# Nanobody substitutions against a Bradyrhizobium DUF1488 protein

A surface that mixes acidic side chains with aromatic and aliphatic ones poses an awkward problem: a binder has to cover the greasy parts without stripping water from charges it cannot pair. The site considered here, a set of helices and loops on a DUF1488 domain-containing protein from Bradyrhizobium, is such a surface. All structures and binding effects below were computed, not measured.

Target sequence: MPKSRSSRAQQRFAADKPDDSQHCPAGLDWDDLMPLTRDRIIGHDLERLAFRFTMLNEGEAVHCQISDAAMDELAGMQGTESSARQAQFLSLRETIERIASEIYDEAPRVQGYVVRIFMRHLGR

Starting nanobody (VHH): QLQLVESGGGLVQAGGSLRLSCTASGSSNRMGWFRQGPGKEREFVAVITWGRGNTYYVDSVKGRFTISRDNAKNTLYLQMNSLKSEDTAVYYCAARNLSELLTDYWGKGTRVTVSS

Predicted starting complex, target first:
């Protein structure tokens, strides 16, 4: 039974007995209930001025991107060079993926929807 | 600044029911309930997204608690059935907006006591 009660075993499924796992740390843990799961890194796109990656919605790829400005804002930096963008993304990956998942959860359910993270999502 | 005001807490016998309300001063994209029991850290209880209405619950309350909303009143509800003594806690309303995904808003809490 799920219950897997871990933050990874979001409930779907089926199947099992519940656990009181420690996937609920102190403070808010609704971030552990993300509808999207990690997938591939695509890389920095100089024409879009964004870093591109994918996530999975129940096995289907969802294309995502975060603008250069938004990623710099999360990092507390400005003017990060393209060659440093993958390392920057990796250091912020968990946060970026949570934001992407939250935008997706509010989006219309249409095939081919692209999640785009901008400064406006950060209160800026 | 989003303001959140909870109500509906009280004393109830085990097996009973209680309905909590949280009125927000404006709209939000995600609202939820958290609780802090005696001597415990605050834990997630339930969340609902405002647009699509997706809901998520901690395993210990599934089948007993139902989260819902009234968009016209900017009000979030938590219907709590089959209450157990371990549900005793201060229940907090929380909210997050897509325009401020780095910021969470909190109410002051409402106390629920489940007596045996």
């Amino acid at each position: 039974m799920p219950k897997s009660r871990s933050s990874r075993a979001q409930q779907r499924f089926a199947a099992d007995k519940p656990d009181d796992s420690q996937h609920c740390p102190a403070g808010l843990d609704w971030d552990d209930l993300m509808p999207l799961t990690r997938d591939r890194i695509i890389g920095h796109d100089l024409e879009r001025l964004a870093f591109r990656f994918t996530m999975l919605n129940e096995g289907e790829a969802v294309h995502c991107q975060i603008s250069d400005a938004a990623m710099d804002e999360l990092a507390g930096m400005q003017g990060t060079e393209s060659s440093a963008r993958q390392a920057q993304f990796l250091s912020l990956r968990e946060t970026i993926e949570r934001i992407a998942s939250e935008i997706y959860d509010e989006a219309p359910r249409v095939q081919g929807y692209v999640v785009r993270i901008f400064m406006r999502h950060l209160g800026r | 600044q989003l303001q959140l005001v909870e109500s509906g807490g009280g004393l109830v016998q085990a097996g009973g029911s209680l309905r909590l309300s949280c009125t927000a001063s404006g709209s939000s994209n995600r609202m939820g309930w958290f609780r802090q029991g005696p001597g415990k850290e605050r834990e997630f209880v339930a969340v609902i997204t405002w647009g699509r209405g997706n809901t998520y619950y901690v395993d210990s309350v599934k089948g007993r608690f139902t989260i819902s909303r009234d968009n016209a009143k900017n009000t979030l509800y938590l219907q709590m059935n089959s209450l157990k003594s371990e549900d005793t806690a201060v229940y907090y309303c929380a909210a997050r907006n897509l325009s401020e995904l780095l910021t969470d808003y909190w109410g002051k809490g409402t106390r629920v006591t489940v007596s045996s």

Numbering is sequential along each chain and follows no antibody scheme. Target residues are always labelled as such, and all others belong to the nanobody.

In the starting model, R30, F34, F44, V47, A94, R96 and D104 gathered around target W30. The CDR2 loop lay by target D105, while L98, L101 and L102 of CDR3 met a patch that included target L74, I99, I103 and L122. Each trial was built on the best design so far and compared with it.

## Trial 1: G32→Y + A94→L

G32→Y + A94→L sharply reduced predicted binding, and the starting design stayed. G32, just after CDR1, had grazed target W30, and A94, at the base of CDR3, had rested against it. The variant could not be placed reliably on the target, so its contacts are unknown. The larger side chains plausibly filled the space the tryptophan needed.

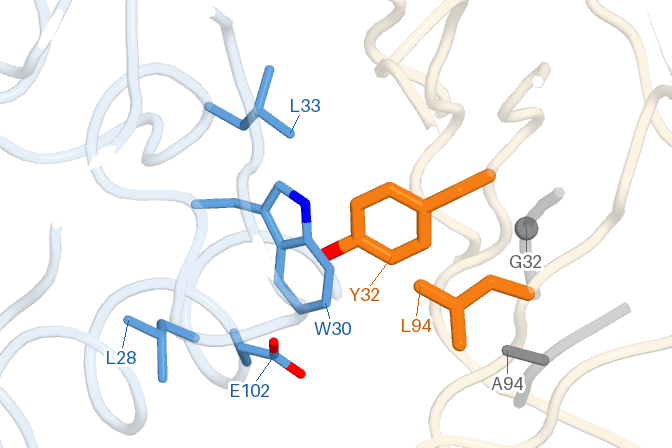
G32→Y + A94→L, with old side chains in gray, new ones in orange, and target L28, W30, L33 and E102 in blue. The close-ups each come from a single predicted structure, whose polar contacts are dashed; the description keeps to bonds found in a majority of the models.

## Trial 2: E100→D

E100→D, in CDR3, improved predicted binding and was carried forward. The glutamate had only skimmed target H121, L122 and G123, whereas the aspartate settled against target G123 in a shifted pose. The charge was the same, so the shorter side chain probably fitted better beside the target's C-terminal end.

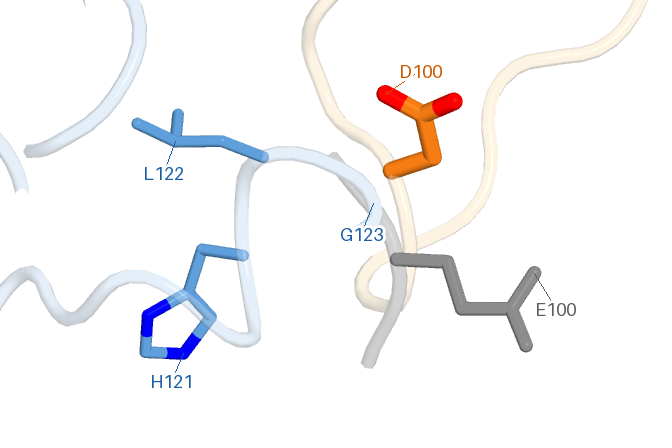
E100→D beside target H121, L122 and G123.

## Trial 3: D100→N

D100→N left predicted binding essentially unchanged, so D100 stayed. Asparagine kept the contact with target G123. As the pose moved, D104 gained a hydrogen bond to target W30 and R30 lost its packing against target E102. Since a neutral residue of similar shape did as well, the negative charge seemed dispensable here.

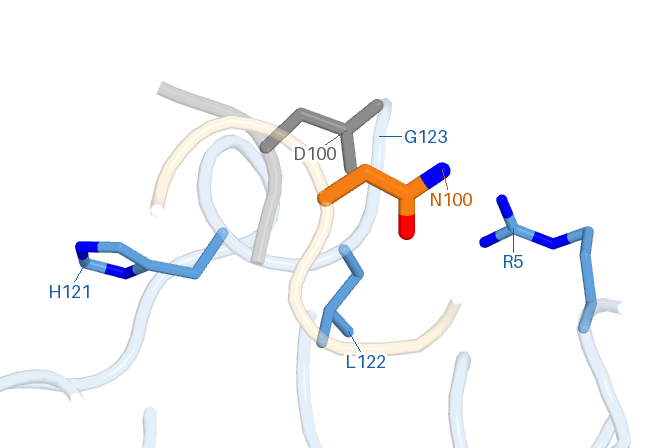
D100→N with target R5, H121, L122 and G123.

## Trial 4: G32→L

G32→L gave a large predicted loss and was dropped. Glycine had made only glancing contact with target W30, and with leucine no dependable binding arrangement emerged. This single substitution showed that changing position 32 was enough to upset the model. A residue that contributes little contact may still matter because of the room it leaves.

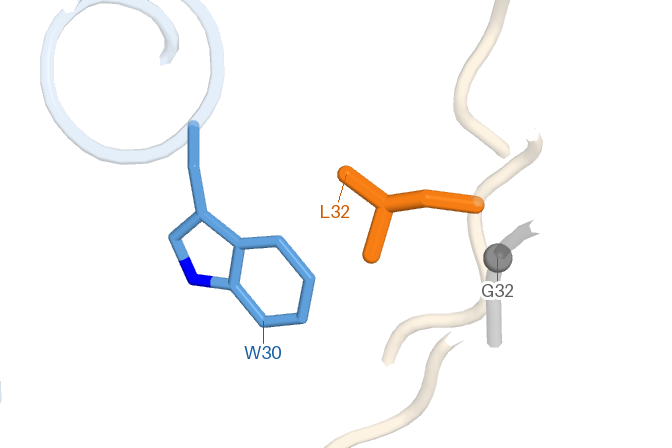
G32→L next to target W30.

## Trial 5: S28→A + S99→E

S28→A + S99→E gave a predicted gain and became the best design so far. Position 28, in CDR1, had no lasting target contact as either residue. Position 99, in CDR3, kept its main-chain hydrogen bond to the backbone of target G123. The pose shifted, but these contacts do not explain the gain, and neither substitution can be credited alone.

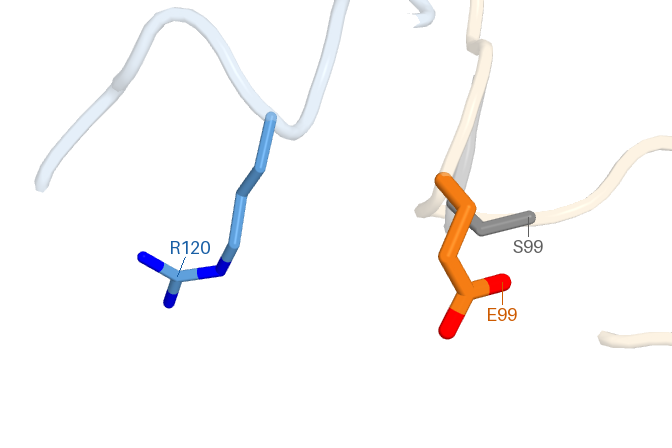
S99→E with target R120.

## Trial 6: Y56→K + L98→E

Y56→K + L98→E was strongly disfavored by the calculation and was not kept. Y56, just past CDR2, had lain against target L33 and D105 and hydrogen-bonded to the latter. In a shifted pose, lysine still touched target L33 and formed salt bridges with target D29 and D32.

In CDR3, L98 had leaned on target I103 and E106, whereas glutamate put a negative charge near target E106. The backbone hydrogen bonds from W50 and G51 to that residue also disappeared. Repulsion and lost packing may have outweighed the new salt bridges, though the substitutions were not tested separately.

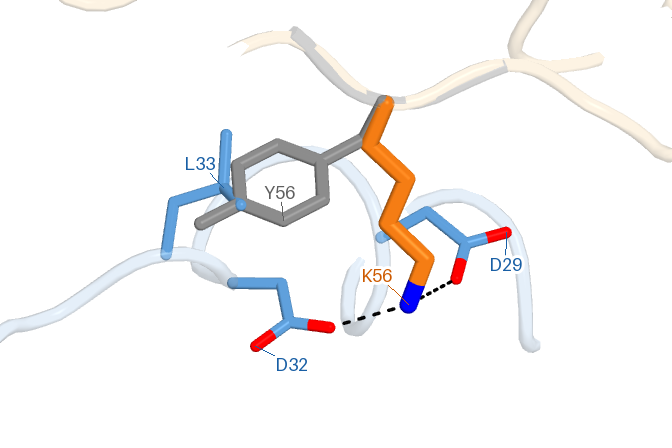
Y56→K near target D29, D32 and L33, with the old binder laid onto the new pose.

## Trial 7: L98→N

With L98→N, predicted affinity was much lower, so leucine stayed. Its packing against target I103 and E106 gave way to faint contacts with target E102, E106, R120 and H121. The pose moved, and W50, R52 and N54 lost hydrogen bonds. Because asparagine is neutral, the loss needed no charge repulsion, which suggests that leucine's nonpolar surface mattered in itself.

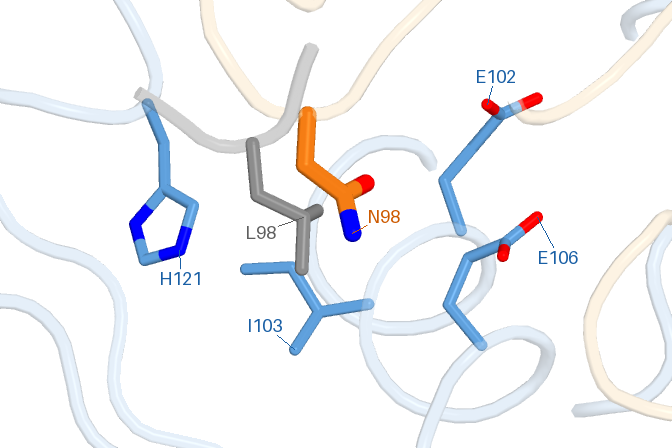
L98→N among target E102, I103, E106 and H121.

## Trial 8: N54→L + N97→T

N54→L + N97→T greatly improved predicted binding, and both were carried forward. In CDR2, position 54 exchanged a hydrogen bond to target D105 for contact with target L33 and P35, nonpolar partners well suited to leucine. Position 97, in CDR3, made no persistent target contact before or after.

In the shifted pose, T49 reached target L33, and N29 hydrogen-bonded to target E106 and the backbone of target E102. W50 and G51 lost their backbone bonds to target E106. The new hydrophobic contact is a reasonable explanation, but T97 may have contributed through loop shape.

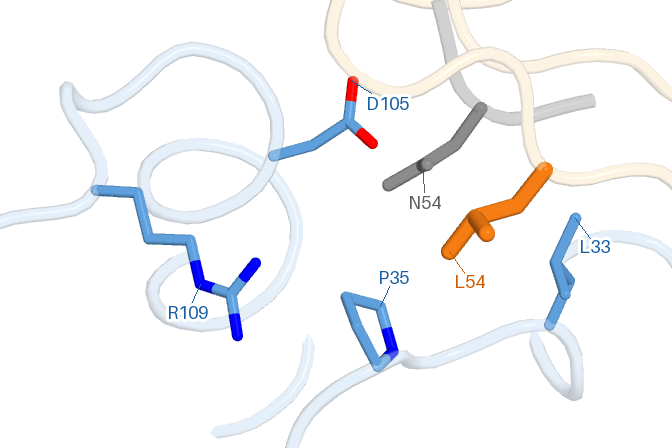
N54→L with target L33, P35, D105 and R109.

## Trial 9: A95→V

A95→V, at the base of CDR3, reduced predicted binding and was set aside. Both residues only brushed target W30, but farther along the loop D100 lost contact with target L122. The branched side chain may have nudged CDR3, although the local contacts offer no clear explanation.

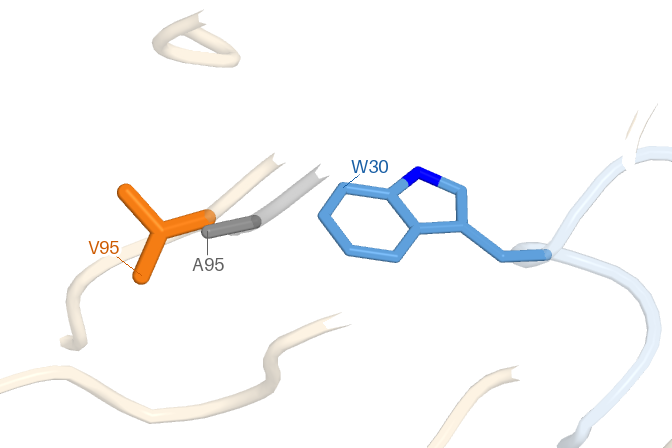
A95→V near target W30.

## Trial 10: N29→D + L54→N

N29→D + L54→N was expected to hurt binding severely and was rejected. In CDR1, N29's hydrogen bonds to target E102 and E106 disappeared. Aspartate formed a salt bridge with target R5 but also sat against the like-charged target E106.

Position 54 gave up target L33 and P35 for its earlier hydrogen bond to target D105, and T49 lost contacts as the pose shifted. Either charge repulsion or the lost nonpolar contact could have been responsible.

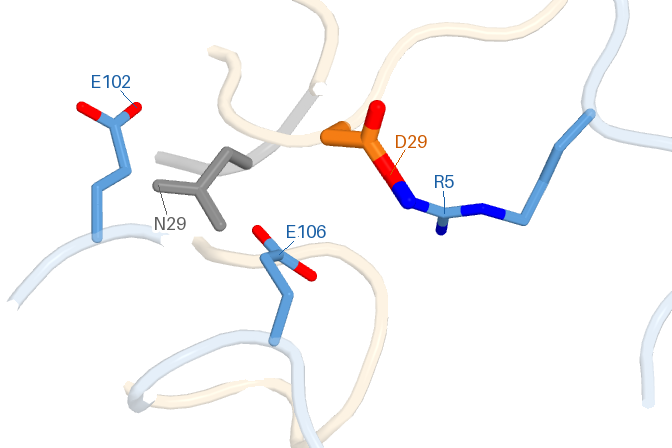
N29→D with target R5, E102 and E106.

## Trial 11: T49→K + L54→W

T49→K + L54→W, both in CDR2, made predicted affinity much lower, and neither was kept. T49 had touched target L33 and D105 and hydrogen-bonded to the latter. Lysine formed a salt bridge with target D105 and a hydrogen bond to the backbone of target L33.

Tryptophan lost leucine's hold on target L33 and P35 and scarcely reached target R109. The pose shifted and N29's hydrogen bonds were rearranged, so the larger pair may have fitted poorly despite the added charge pairing.

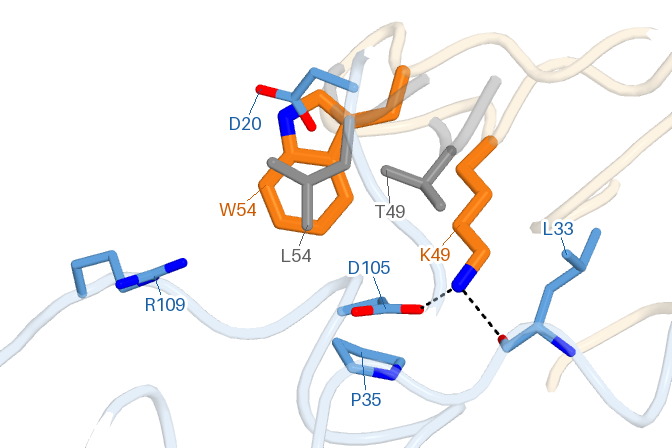
T49→K + L54→W with target D20, L33, P35, D105 and R109.

## Trial 12: T49→N + T55→M

T49→N + T55→M brought a large predicted loss and was discarded. Asparagine still touched target D105 but lacked threonine's hydrogen bond to it and its contact with target L33. At the end of CDR2, T55 had grazed target L33, while methionine found no regular partner. N29 also lost its hydrogen bonds in the altered pose. Threonine's methyl and hydroxyl groups may suit position 49, between a leucine and an aspartate, though no trial isolated this.

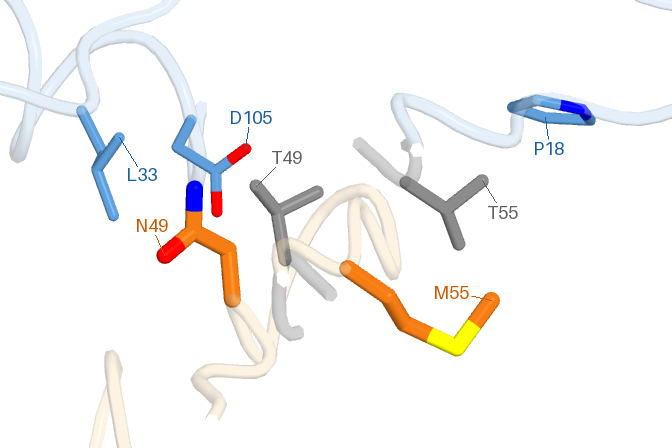
T49→N + T55→M with target P18, L33 and D105.

## Trial 13: R52→G + T103→R

R52→G + T103→R was disfavored by the calculation, leaving the best design so far in place. R52, in CDR2, had rested against target Y104 and D105 and hydrogen-bonded with both, despite the positive target R109 nearby. Glycine kept none of this, and T49 lost its hydrogen bond to target D105, although the backbone of W50 gained one. Position 103, in CDR3, had no stable target contact either way. Arginine's contacts at 52 may have been worth more than relief from the like charge.

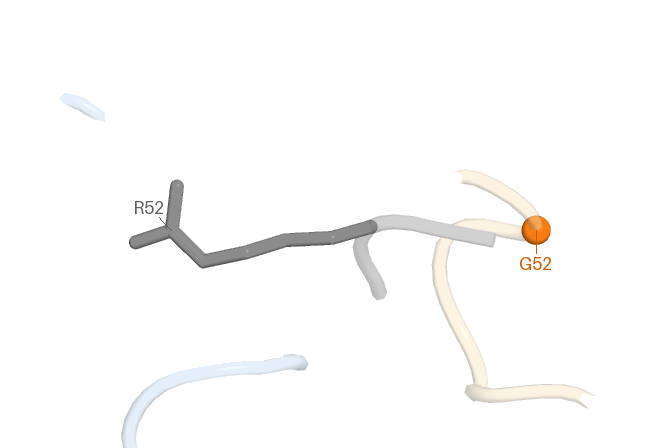
R52→G, with the old binder laid onto the new pose and no target residue close enough to be drawn.

## Trial 14: R96→W + E99→W

After R96→W + E99→W in CDR3, predicted affinity fell steeply, and the pair was dropped. R96 had lain against target W30 and formed salt bridges with target D31 and E102, while E99 had bonded to target G123 through the backbone. The variant yielded no trustworthy model of the complex. Tryptophan cannot replace those salt bridges, and added bulk at either position may also have interfered.

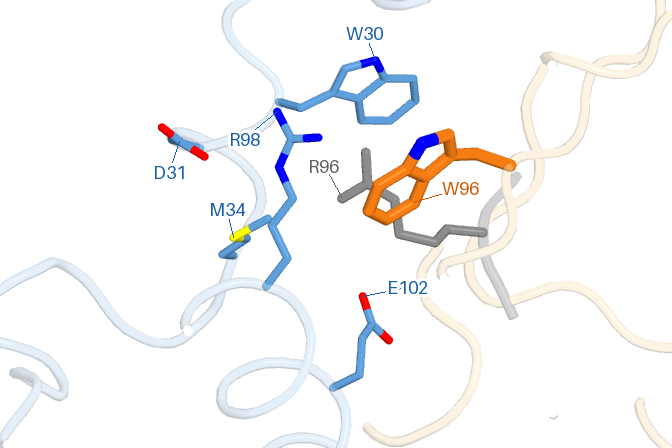
R96→W amid target W30, D31, M34, R98 and E102.

## Trial 15: R52→K + D100→L

R52→K + D100→L greatly reduced predicted binding and was not adopted. Lysine kept hydrogen bonds with target Y104 and D105 and added one to the backbone of target A107. Leucine only skimmed target L122 and G123, where aspartate had sat closely. As the pose moved, R96 lost its salt bridge to target E102 and L54 left target L33. Those more distant losses may have outweighed lysine's local bonding.

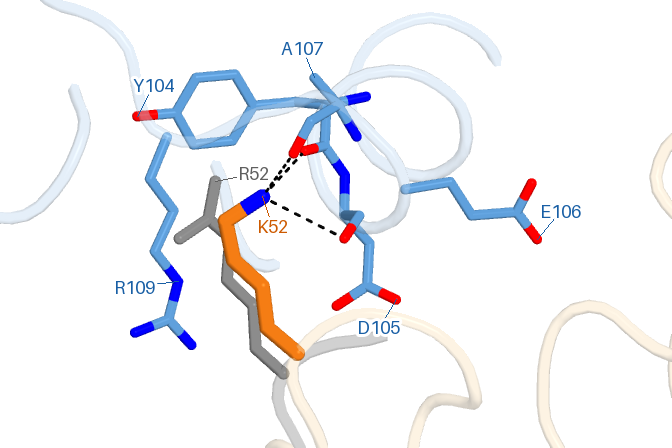
R52→K with target Y104, D105, E106, A107 and R109.

## Trial 16: N29→Y + A95→L

N29→Y + A95→L was expected to hurt binding badly, so both earlier residues stayed. Tyrosine kept the bond to the backbone of target E102 and spread over target E102, D105 and E106, but lost the hydrogen bond to target E106. Leucine, like alanine, hardly met target W30.

In CDR3, L98 lost contact with target I103 and D100 with target L122. The latter also happened with A95→V, hinting that bulk at 95 disturbed the loop.

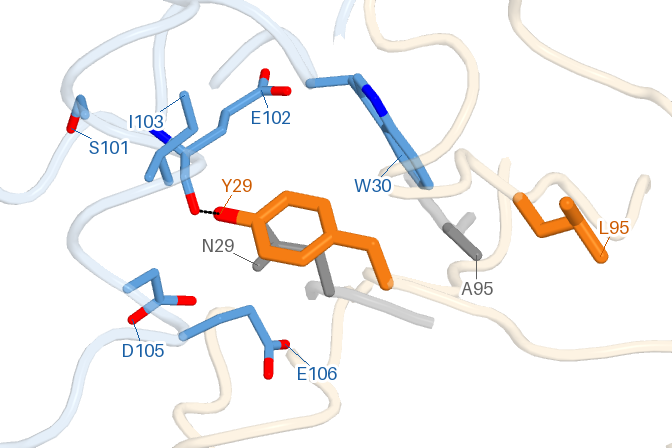
N29→Y + A95→L with target W30, S101, E102, I103, D105 and E106.

## Trial 17: T103→Q + D104→L

T103→Q + D104→L, late in CDR3, gave a predicted loss and was not kept. Glutamine lightly touched target D16, where threonine had no regular partner. Leucine preserved the contact with target W30, and its backbone hydrogen-bonded to target D16. The pose shifted, however, and the loss of N29's hydrogen bonds and of V47's contact with target L33 may have cost more than was gained.

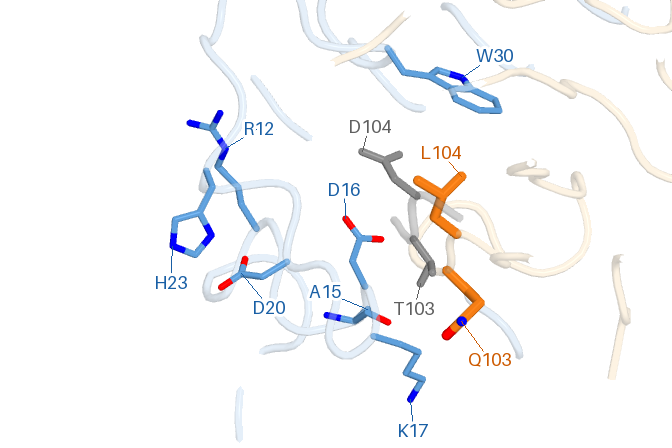
T103→Q + D104→L with nearby target residues, including D16 and W30.

## The best design and what this target wants

The best design overall came from trial 8 and carried S28→A + N54→L + N97→T + S99→E + E100→D. Its predicted binding was much improved over the start, and its interface was modelled with confidence.

Final sequence: QLQLVESGGGLVQAGGSLRLSCTASGSANRMGWFRQGPGKEREFVAVITWGRGLTYYVDSVKGRFTISRDNAKNTLYLQMNSLKSEDTAVYYCAARTLEDLLTDYWGKGTRVTVSS

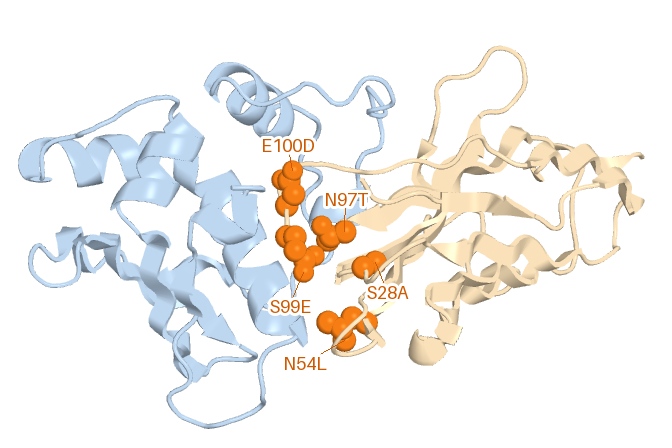
The whole final complex, with the target in pale blue, the binder in pale orange and side chains that differ from the start as orange spheres.

The predictions favor a roomy pocket for target W30, lined by R30, F34, F44, V47, A94, R96 and D104, with glycine at 32 and alanine at 95. Arginine suits positions 30 and 96, where it can both touch the ring and pair with nearby acids.

They also favor nonpolar contact nearby. L98, L101 and L102 cover the patch of target L74, I99, I103 and L122, while L54 meets target L33 and P35. Of these leucines, only L98 was tested alone. Along target E102 to E106, the preferred residues were the hydrogen-bonding N29, T49 and R52, all on evidence from paired substitutions. At 100, a short polar side chain did best, charged or not.

The calculations argue against bulk at 32 or 95 and polar residues at 98. More tentatively, they disfavor acids facing target E106 and the replacement of R96. New salt bridges did not rescue predicted binding in variants that gave up existing packing and hydrogen bonds.